Fitting an antibody Fv to the strands and loops of the minor curlin subunit

A site that mixes exposed nonpolar side chains with polar groups asks two things of a binder. It must cover the greasy surface, and it must make up for the hydrogen bonds to water that polar groups lose when they are covered too. The target here, the bacterial minor curlin subunit, posed that problem for an antibody Fv.

Target sequence: MGQVGTDNSARVRQEGSKLLSVISQEGGNNRAKVDQAGNYNFAYIEQTGNANDASISQSAYGNSAAIIQKGSGNKANITQYGTQKTAVVVQKQSHMAIRVTQR

Starting Fv: VH: QVQLQQSGAELARPGASVKLSCKATGYLSLFDFIQWVKQRPGQGMEWIGAIIPAFGYTRYTQKFKGKATLTADKSSSTAFMQLRSLASEDSAVYYCARQNPFGPDNSKAYWGQGTTLTVSS VL: QAVVTQESALTTSPGETVTLTCRSSTGAVTDDDDANWVQEKPDHLFTGLIGGTSNRAPGVPARFSGSLIGDKAALTITGAQTEDEAIYFCALDFNYRLVFGGGTKLTVL

Structure prediction before any mutation:
């Protein structure tokens, strides 16, 4: 008997203050990872579908990032090194990939 | 300048529901919070909760879970608070405030003018 | 649950310097608590004065300043004016939840 279900995974690591991460997962085999350092950083991940992979990495101050994936097999990575940076990734199809790096 | 325009005074009967609105007349960023506060005579100010209109993310004080529901329409830059099962203790002035808490410049809170709710039989 | 405490009332005179304080039951107030100061005048006129401990909101007169003094957040009015007679609320941000103090009624005589 194979397992069919919502094997979603989420991992949040926070080091600093005034850090907020919100992860919402619907479907199965979605992966979300948030790494926040510094202060005043906000990360939002919304995954609806299957086998979507989202990663947000923030450092320094005042950074905001959102990844919204609606479909299957999408991959998105946002890395913010600078201050007061904003990034939003929306993937409404399947098997799309994007990497955003802001310095 | 962002201004917040709240809906007008409400008179309601016990057991009813009411929906209060808070419209921003300027542009809200995707990460702005709209916060809601209750003020009763002699009781100071109570934080009810907050919503991020762009994402629908909400947080509530435990006391108000089940009593208040925060929603938003980001296209019209309007936040709403529904209060249910109204009772006399719900009579108060309700304020909304706009704040961006996610930057080192999170100091700027803009307040609405308040909405007076009166619950009477 | 955190409690935020303010003086219930203070009296000052025009031209004097007055300092209002804001204490947390959880310990010393730090910049991470993002102290906010709000002025309430008659007819529910609410004006945000200070946020993030010391950042003056646009249009707020320079006589209003915010700081940390000892273990408390402080609002200082340098050269108080009669129109500064109001109730002043402090709010602290505990993990994106605001907790208000009881307010300080400032009388200017």
């Amino acid at each position: 008997m194979g397992q069919v279900g919502t094997d979603n995974s989420a991992r949040v690591r926070q080091e600093g203050s005034k850090l907020l991460s919100v992860i919402s997962q619907e479907g199965g085999n979605n992966r979300a990872k948030v790494d926040q350092a510094g202060n005043y950083n906000f990360a939002y991940i919304e995954q609806t579908g299957n086998a979507n992979d989202a990663s947000i990495s923030q450092s320094a101050y005042g950074n905001s990032a959102a990844i919204i994936q609606k479909g299957s097999g999408n991959k998105a990575n946002i890395t913010q090194y600078g201050t007061q940076k904003t990034a939003v990734v929306v993937q409404k199809q399947s098997h799309m990939a994007i990497r955003v790096t802001q310095r | 300048q962002v201004q917040l325009q709240q809906s007008g005074a409400e008179l309601a009967r016990p057991g009813a529901s009411v929906k209060l609105s808070c419209k921003a007349t300027g542009y809200l960023s995707l990460f702005d919070f709209i916060q809601w506060v209750k003020q009763r005579p002699g009781q100071g100010m109570e934080w009810i909760g907050a919503i991020i209109p762009a994402f629908g993310y909400t947080r509530y004080t435990q006391k108000f879970k089940g009593k208040a529901t925060l929603t938003a329409d980001k296209s019209s830059s309007t936040a709403f608070m529904q209060l249910r099962s109204l009772a006399s203790e719900d009579s108060a002035v309700y304020y909304c405030a706009r704040q961006n808490p996610f930057g080192p410049d999170n100091s700027k809170a803009y307040w609405g003018q308040g909405t007076t709710l009166t619950v009477s039989s | 649950q955190a409690v935020v405490t303010q003086e219930s009332a203070l009296t000052t005179s025009p031209g004097e310097t007055v300092t209002l304080t804001c204490r947390s039951s959880t310990g010393a107030v730090t910049d991470d608590d993002d102290a906010n100061w709000v002025q309430e005048k008659p007819d529910h006129l609410f004006t945000g004065l200070i946020g993030g401990t010391s950042n003056r909101a646009p249009g707020v007169p320079a006589r209003f300043s915010g700081s940390l003094i000892g273990d408390k957040a402080a609002l200082t009015i340098t050269g108080a004016q009669t129109e500064d007679e109001a109730i002043y609320f402090c709010a602290l941000d505990f993990n994106y939840r605001l907790v208000f103090g009881g307010g300080t009624k400032l009388t200017v005589l």

Numbering runs sequentially along each chain, without an antibody numbering scheme. Binder residues carry the label VH or VL, and unlabelled residues belong to the target. The target's strands presented L20, V22, F42, Y44 and A66 along with the hydroxyls of S64 and T86, while its loops supplied K18, Y40, Y61 and Q84.

All structures and binding outcomes here came from computation, with nothing measured. A script chose the replacements and built each variant on the running best, initially the starting Fv.

The first variant combined VH Y57M and VL D34T. The tyrosine had rested against V22, and the aspartate had formed a salt bridge with K18 and a hydrogen bond to Y40. Our model suggested that the pair hindered recognition of the target. No reliable bound structure emerged. Threonine cannot supply the charge that paired with K18, which was a plausible cost, although either replacement could have been responsible.

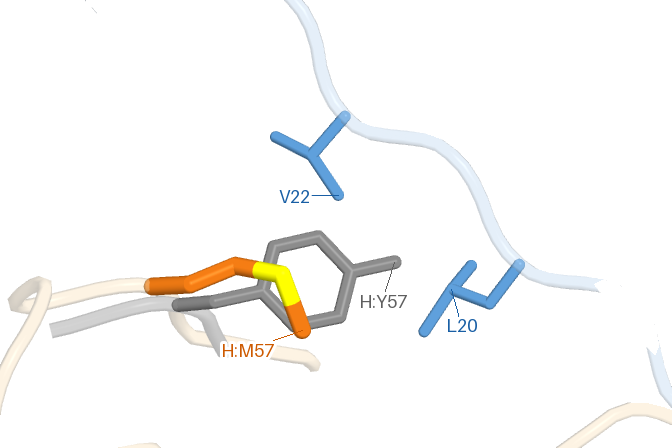
VH Y57M near target L20 and V22, with the old side chain gray, the new one orange and target residues blue. Each close-up shows one of several predicted models, with close polar atoms joined by dashes; the text goes by what most predictions agree on, which may be fewer bonds.

VH I52L, P101S and P104M were tried together. The isoleucine had lain against F42, while the prolines had only grazed Y40 and Q84, respectively. Relative to the running best, the set was predicted to be neutral for binding, and it was not kept. VH L52 still met F42, VH S101 had no lasting contact, and VH M104 leaned on Q84. Elsewhere, VH F31 gained T86 and VH F55 lost F42, so small changes may have cancelled.

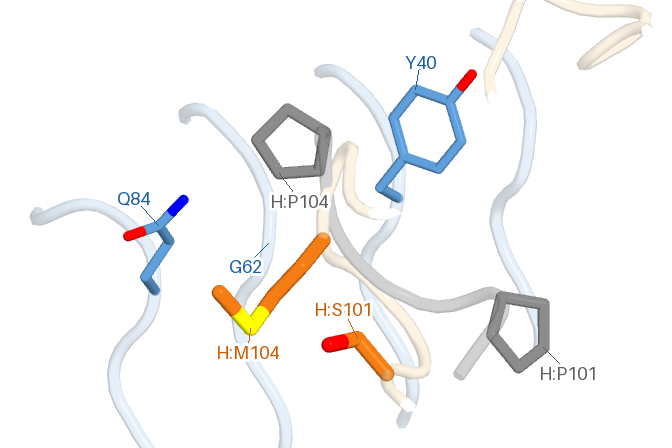
VH P104M and P101S with target Y40, G62 and Q84.

Next came VH Y57I, VH P101Y and VL D34Q. The old residues had, in order, touched V22, brushed Y40, and bonded to K18 and Y40. For this variant, predicted binding persisted essentially unchanged, so the starting Fv stayed. VH I57 reached V22, F42 and Y44, and both VH Y101 and VL Q34 lay against Y40. VH G103 gained a backbone hydrogen bond with G62, VH F31 reached T86, and VH F102 traded L20 for N41. The added contacts may have offset the lost salt bridge.

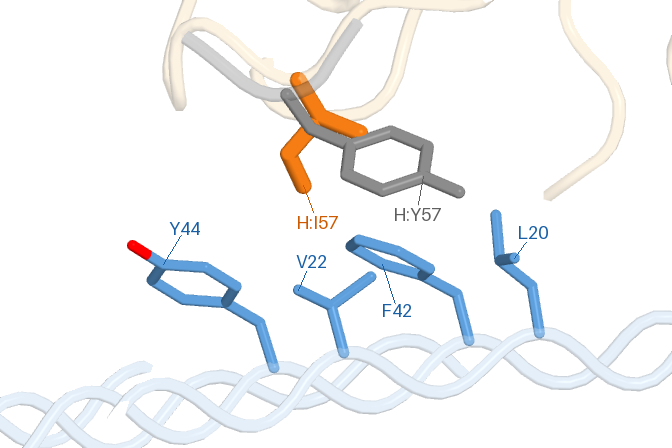
VH Y57I with target L20, V22, F42 and Y44.

VH F55Y added a hydroxyl to a ring that had covered F42, Y44 and A66. When this replacement was made, computed binding went down. The complex could not be placed with confidence. One possible reason was that this largely nonpolar patch offered the hydroxyl no partner to repay the cost of leaving water.

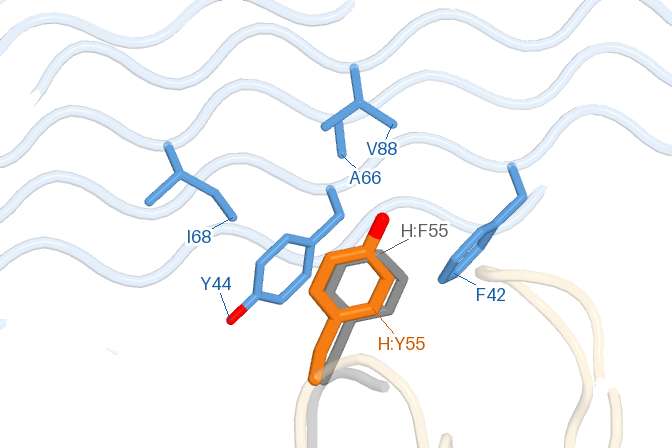
VH F55Y with target F42, Y44, A66 and I68.

VH F31R and P104M replaced a phenylalanine lying against F42 and S64 and a proline at the edge of Q84. The computed binding call was a gain, and the variant became the running best. VH R31 still lay against F42 but also hydrogen-bonded to S64 and the Y40 backbone, while VH M104 contacted Y61 and Q84. VH F33 gained L20, although VH F102 lost its packing against F42 and VL Y96 its packing against K18. Arginine's nonpolar stem and hydrogen-donating tip plausibly suited this mixed surface, but this comparison could not divide the credit.

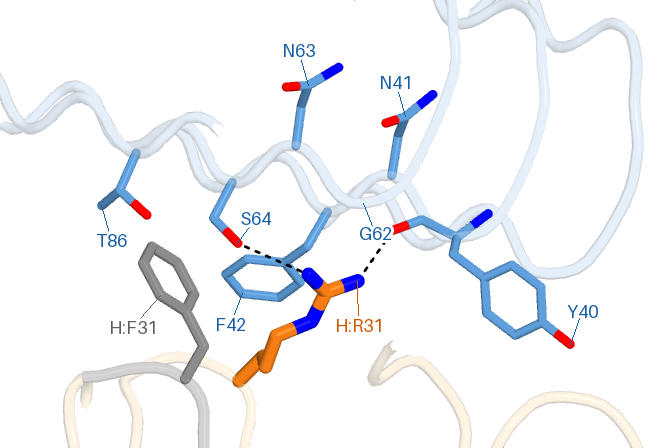
VH F31R with target Y40, F42, G62, S64 and T86.

VH L30R and VL D31Q changed peripheral residues. The leucine had skimmed F42, S64, T86 and V88, and the aspartate had just reached K18. Our model suggested that the pair severely hindered recognition. With no trustworthy bound structure, the cause remained uncertain. A second arginine beside VH R31 may have crowded or repelled it, and removing an acid near K18 may have reduced electrostatic attraction.

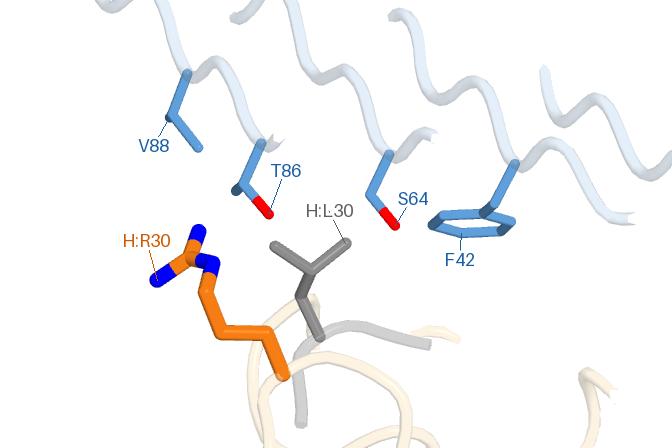
VH L30R with target F42, S64, T86 and V88.

VH Y57G came with VL D32F. The tyrosine had contacted V22, and the aspartate had made a backbone hydrogen bond to K18. The pair was predicted to be detrimental to binding relative to the running best. No dependable arrangement was found. Glycine leaves no side chain to cover V22, and phenylalanine puts a nonpolar ring beside a charged loop, so either could have contributed.

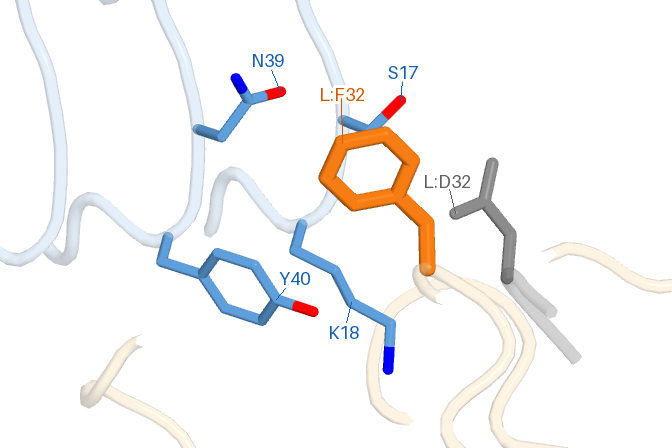
VL D32F with target S17, K18, N39 and Y40.

VH Y57V and VL D32N revisited those contacts with V22 and K18, together with VL Y96I, whose tyrosine had covered L20 and hydrogen-bonded to the L19 backbone. For this variant, modelled binding deteriorated. VH V57 touched Y44 instead of V22, VL N32 met K18 without the hydrogen bond, and VL I96 scarcely reached L20. A looser hold on the loop around K18 was a reasonable explanation.

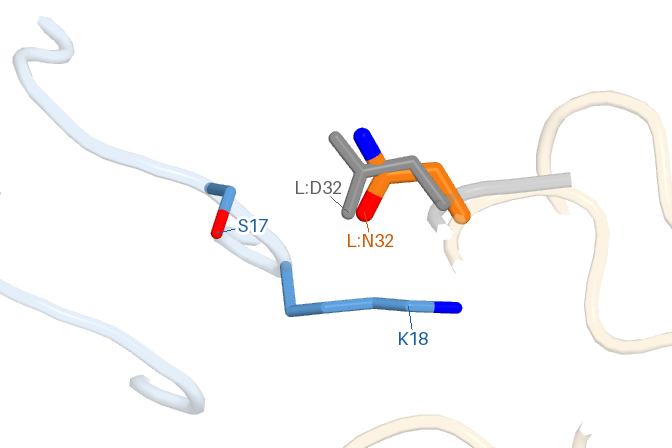
VL D32N with target S17 and K18.

VH R31M and VL Y96D replaced the arginine engaging Y40, F42 and S64 and the tyrosine engaging L19 and L20. With these replacements, predicted binding went down. VH M31 retained only F42, and VL D96 hardly met L20. VH F33 also lost L20, and VH M104 lost Q84. Methionine mimics arginine's stem but lacks its polar tip, so missing hydrogen bonds and poorer coverage of L20 may both have mattered.

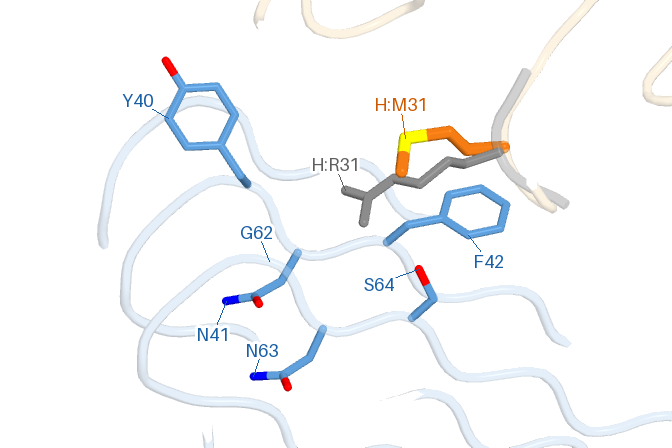
VH R31M with target Y40, F42 and S64.

VH R31F, on its own, restored the original residue where arginine had touched F42 and bonded to S64 and the Y40 backbone. The computed call was a loss. The ring lay against F42 and S64 without hydrogen bonds, and VH M104 lost Q84. This comparison isolated VH position 31 and indicated that arginine contributed to the earlier gain, probably through its polar contacts.

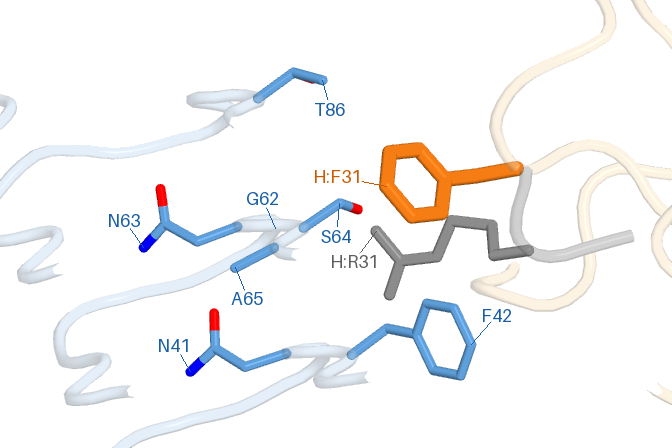
VH R31F with target F42, G62, S64 and T86.

VH F55Q, VH Y57F and VL Y96I altered three aromatic residues. The first had spanned F42, Y44, A66 and I68, the second had touched V22, and the third had engaged L19 and L20. Our model suggested that the combination hindered recognition. VH Q55 kept only Y44, VH F57 met V22 and Y44, and VL I96 contacted L20 without bonding to L19. VH L30 gained S64, and the backbone bond to K18 passed from VL D32 to VL D31. Reduced coverage of the nonpolar patch was one likely cost.

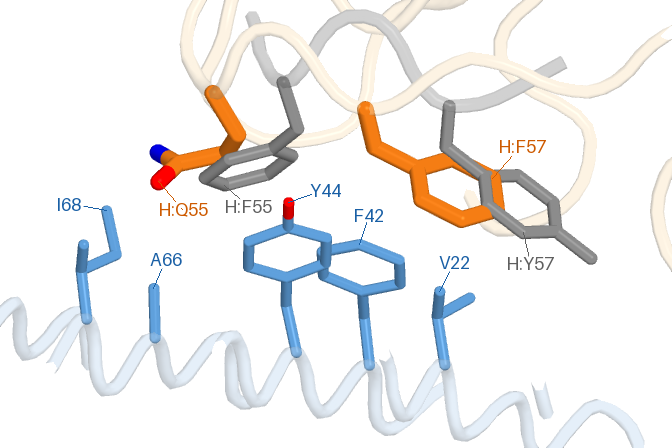
VH F55Q and Y57F with target V22, F42, Y44, A66 and I68.

VH G103T, M104R and S107N all lay in the third VH binding loop. The glycine had grazed Y40, the methionine had contacted Y61 and Q84, and the serine had no regular partner. The set was predicted to be beneficial for binding and became the running best. VH T103 hydrogen-bonded to Y61, VH R104 lay against Y40 and made a backbone hydrogen bond to Y61, and VH N107 remained without steady contact. VH R31 exchanged Y40 and F42 for bonds to T86 and the K85 backbone and packing against S64, while VH F33 lost L20. The wider polar network may have explained the gain, though no single replacement was isolated.

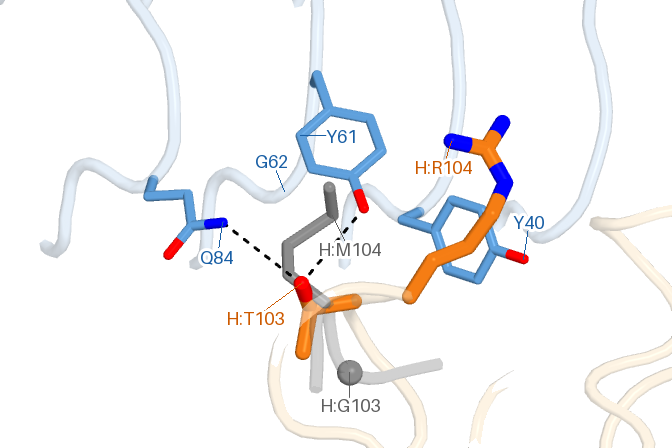
VH M104R and G103T with target Y40, Y61, G62 and Q84.

VH R31F was then paired with VH T58S. The arginine by now bonded to S64, T86 and the backbones of G62 and K85, whereas the threonine had no stable target contact. For this variant, predicted binding deteriorated. VH F31 spread over F42, S64, A65, A66, T86 and V88, and VH S58 found no partner. The hydrogen bonds from VH T103 to Y61 and VL D34 to Y40 disappeared. Broad packing apparently could not substitute for the polar network.

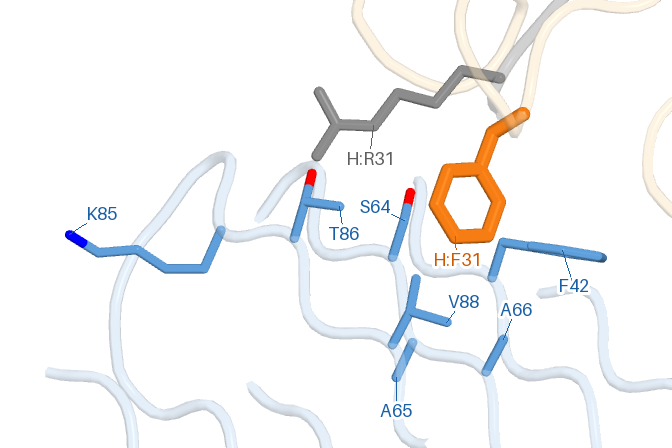
VH R31F with target F42, S64, A65, A66, T86 and V88.

VH R31N, VH I52F and VL D34F replaced that same hydrogen-bonding arginine, the isoleucine on F42, and the aspartate holding K18 and Y40. When they were made, computed binding went down sharply. VH N31 bonded only to S64, VH F52 stayed on F42, and VL F34 merely lay against Y40, although VL D93 gained a backbone bond to K18. Asparagine was probably too short to span arginine's partners, and the lost salt bridge may have compounded the damage.

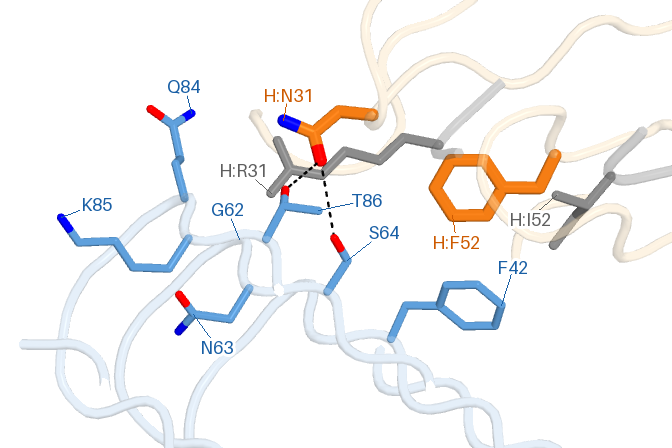
VH R31N and I52F with target F42, G62, S64, K85 and T86.

VH R31F and A54E changed the arginine linking G62, S64, K85 and T86 and an alanine with no persistent contact. The computed call was a large loss. VH F31 contacted F42, S64, A65 and T86, and VH F55 gained I68, but VH T103 and VH R104 both lost their bonds to Y61. Those missing bonds and arginine's probably mattered. VH E54 found no steady partner, leaving its share unexplained.

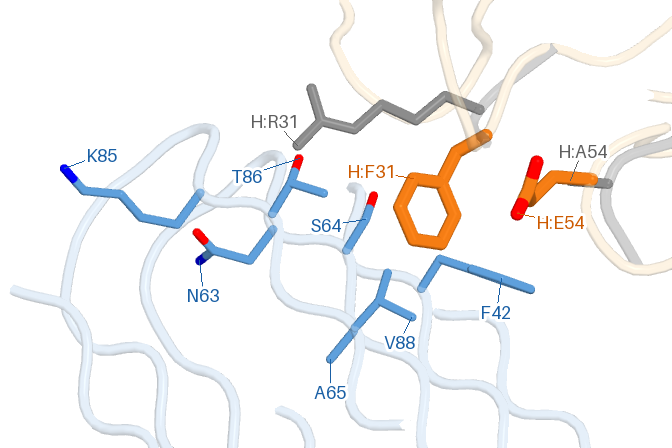
VH R31F and A54E with target F42, S64, A65 and T86.

VH F33W enlarged a ring that had only brushed L20. Our model suggested that it did not appreciably affect recognition, and it was not kept. Tryptophan touched L20 just as lightly, so its extra surface apparently went unused.

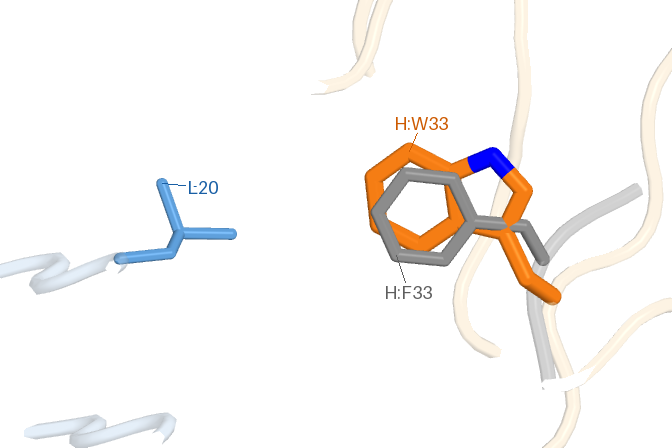
VH F33W with target L20.

VH L30A, F55Y and Y57P came together. The leucine had skimmed F42, T86 and V88, the phenylalanine had covered F42, Y44 and A66, and the tyrosine had met V22. The set was predicted to be highly detrimental to binding relative to the running best. VH A30 grazed S64, VH Y55 kept the old contacts and added I68, and VH P57 touched V22 and Y44. VH R31 lost its bond to S64, but the contacts hardly explained so large a drop. A buried hydroxyl or backbone strain from proline might have contributed.

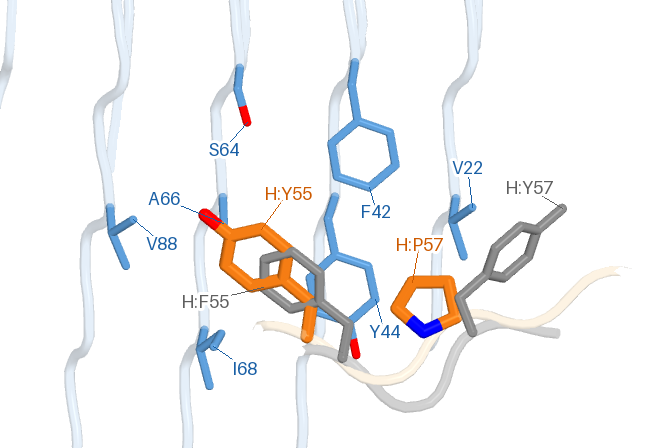
VH F55Y and Y57P with target V22, F42, Y44, A66 and I68.

VH T58S, alone, removed a methyl group from a residue without stable target contact. For this variant, predicted binding improved, and it became the running best. Serine made no lasting contact either, so the contacts did not explain the gain. The result did point to VH R31F as the liability when the two had been combined.

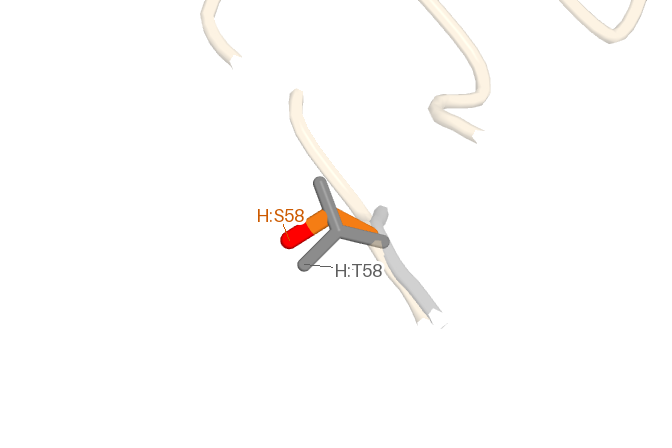
VH T58S, with no target residue close enough to be drawn.

That variant was the best overall. It carried VH F31R, T58S, G103T, P104R and S107N, with VL unchanged. Its predicted binding was far better than that of the starting Fv, and its interface was modelled with moderate confidence.

Final Fv: VH: QVQLQQSGAELARPGASVKLSCKATGYLSLRDFIQWVKQRPGQGMEWIGAIIPAFGYSRYTQKFKGKATLTADKSSSTAFMQLRSLASEDSAVYYCARQNPFTRDNNKAYWGQGTTLTVSS VL: QAVVTQESALTTSPGETVTLTCRSSTGAVTDDDDANWVQEKPDHLFTGLIGGTSNRAPGVPARFSGSLIGDKAALTITGAQTEDEAIYFCALDFNYRLVFGGGTKLTVL

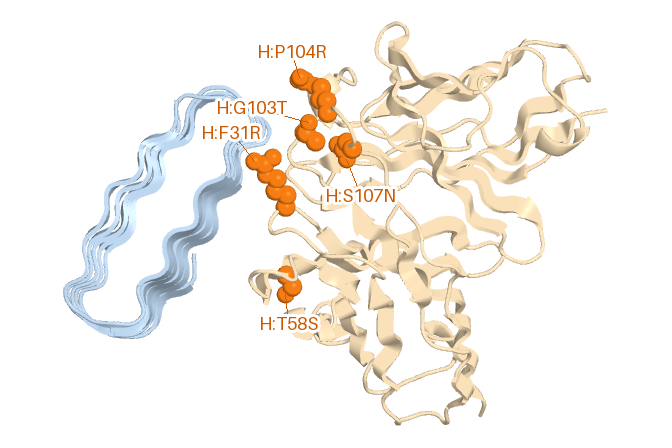
The whole final complex, with the target pale blue, the binder pale orange and side chains that differ from the start as orange spheres.

The predictions favored a nonpolar cover for the strands, flanked by polar anchors. The clearest preference was for a long hydrogen-bond donor at VH position 31, where arginine reached S64, T86 and the G62 and K85 backbones. VH T103 and R104, adopted together, engaged Y61 and Y40. Hydrophobic or aromatic side chains at VH I52, F55, Y57 and F102 covered L20, V22, F42, Y44 and A66, with VH L30 against T86. The acidic VL D32, D34 and D93 surrounded K18, while VL Y96 combined packing with a bond to the target backbone. Serine was preferred to threonine at VH position 58 for reasons that remained unclear.

The predictions argued against phenylalanine at VH position 31, however much surface it touched, and against tyrosine at VH position 55. With less certainty, because the replacements came in groups, they also discouraged removing VH L30 or VL Y96, putting glycine or proline at VH position 57, and exchanging the acids near K18 for nonpolar rings.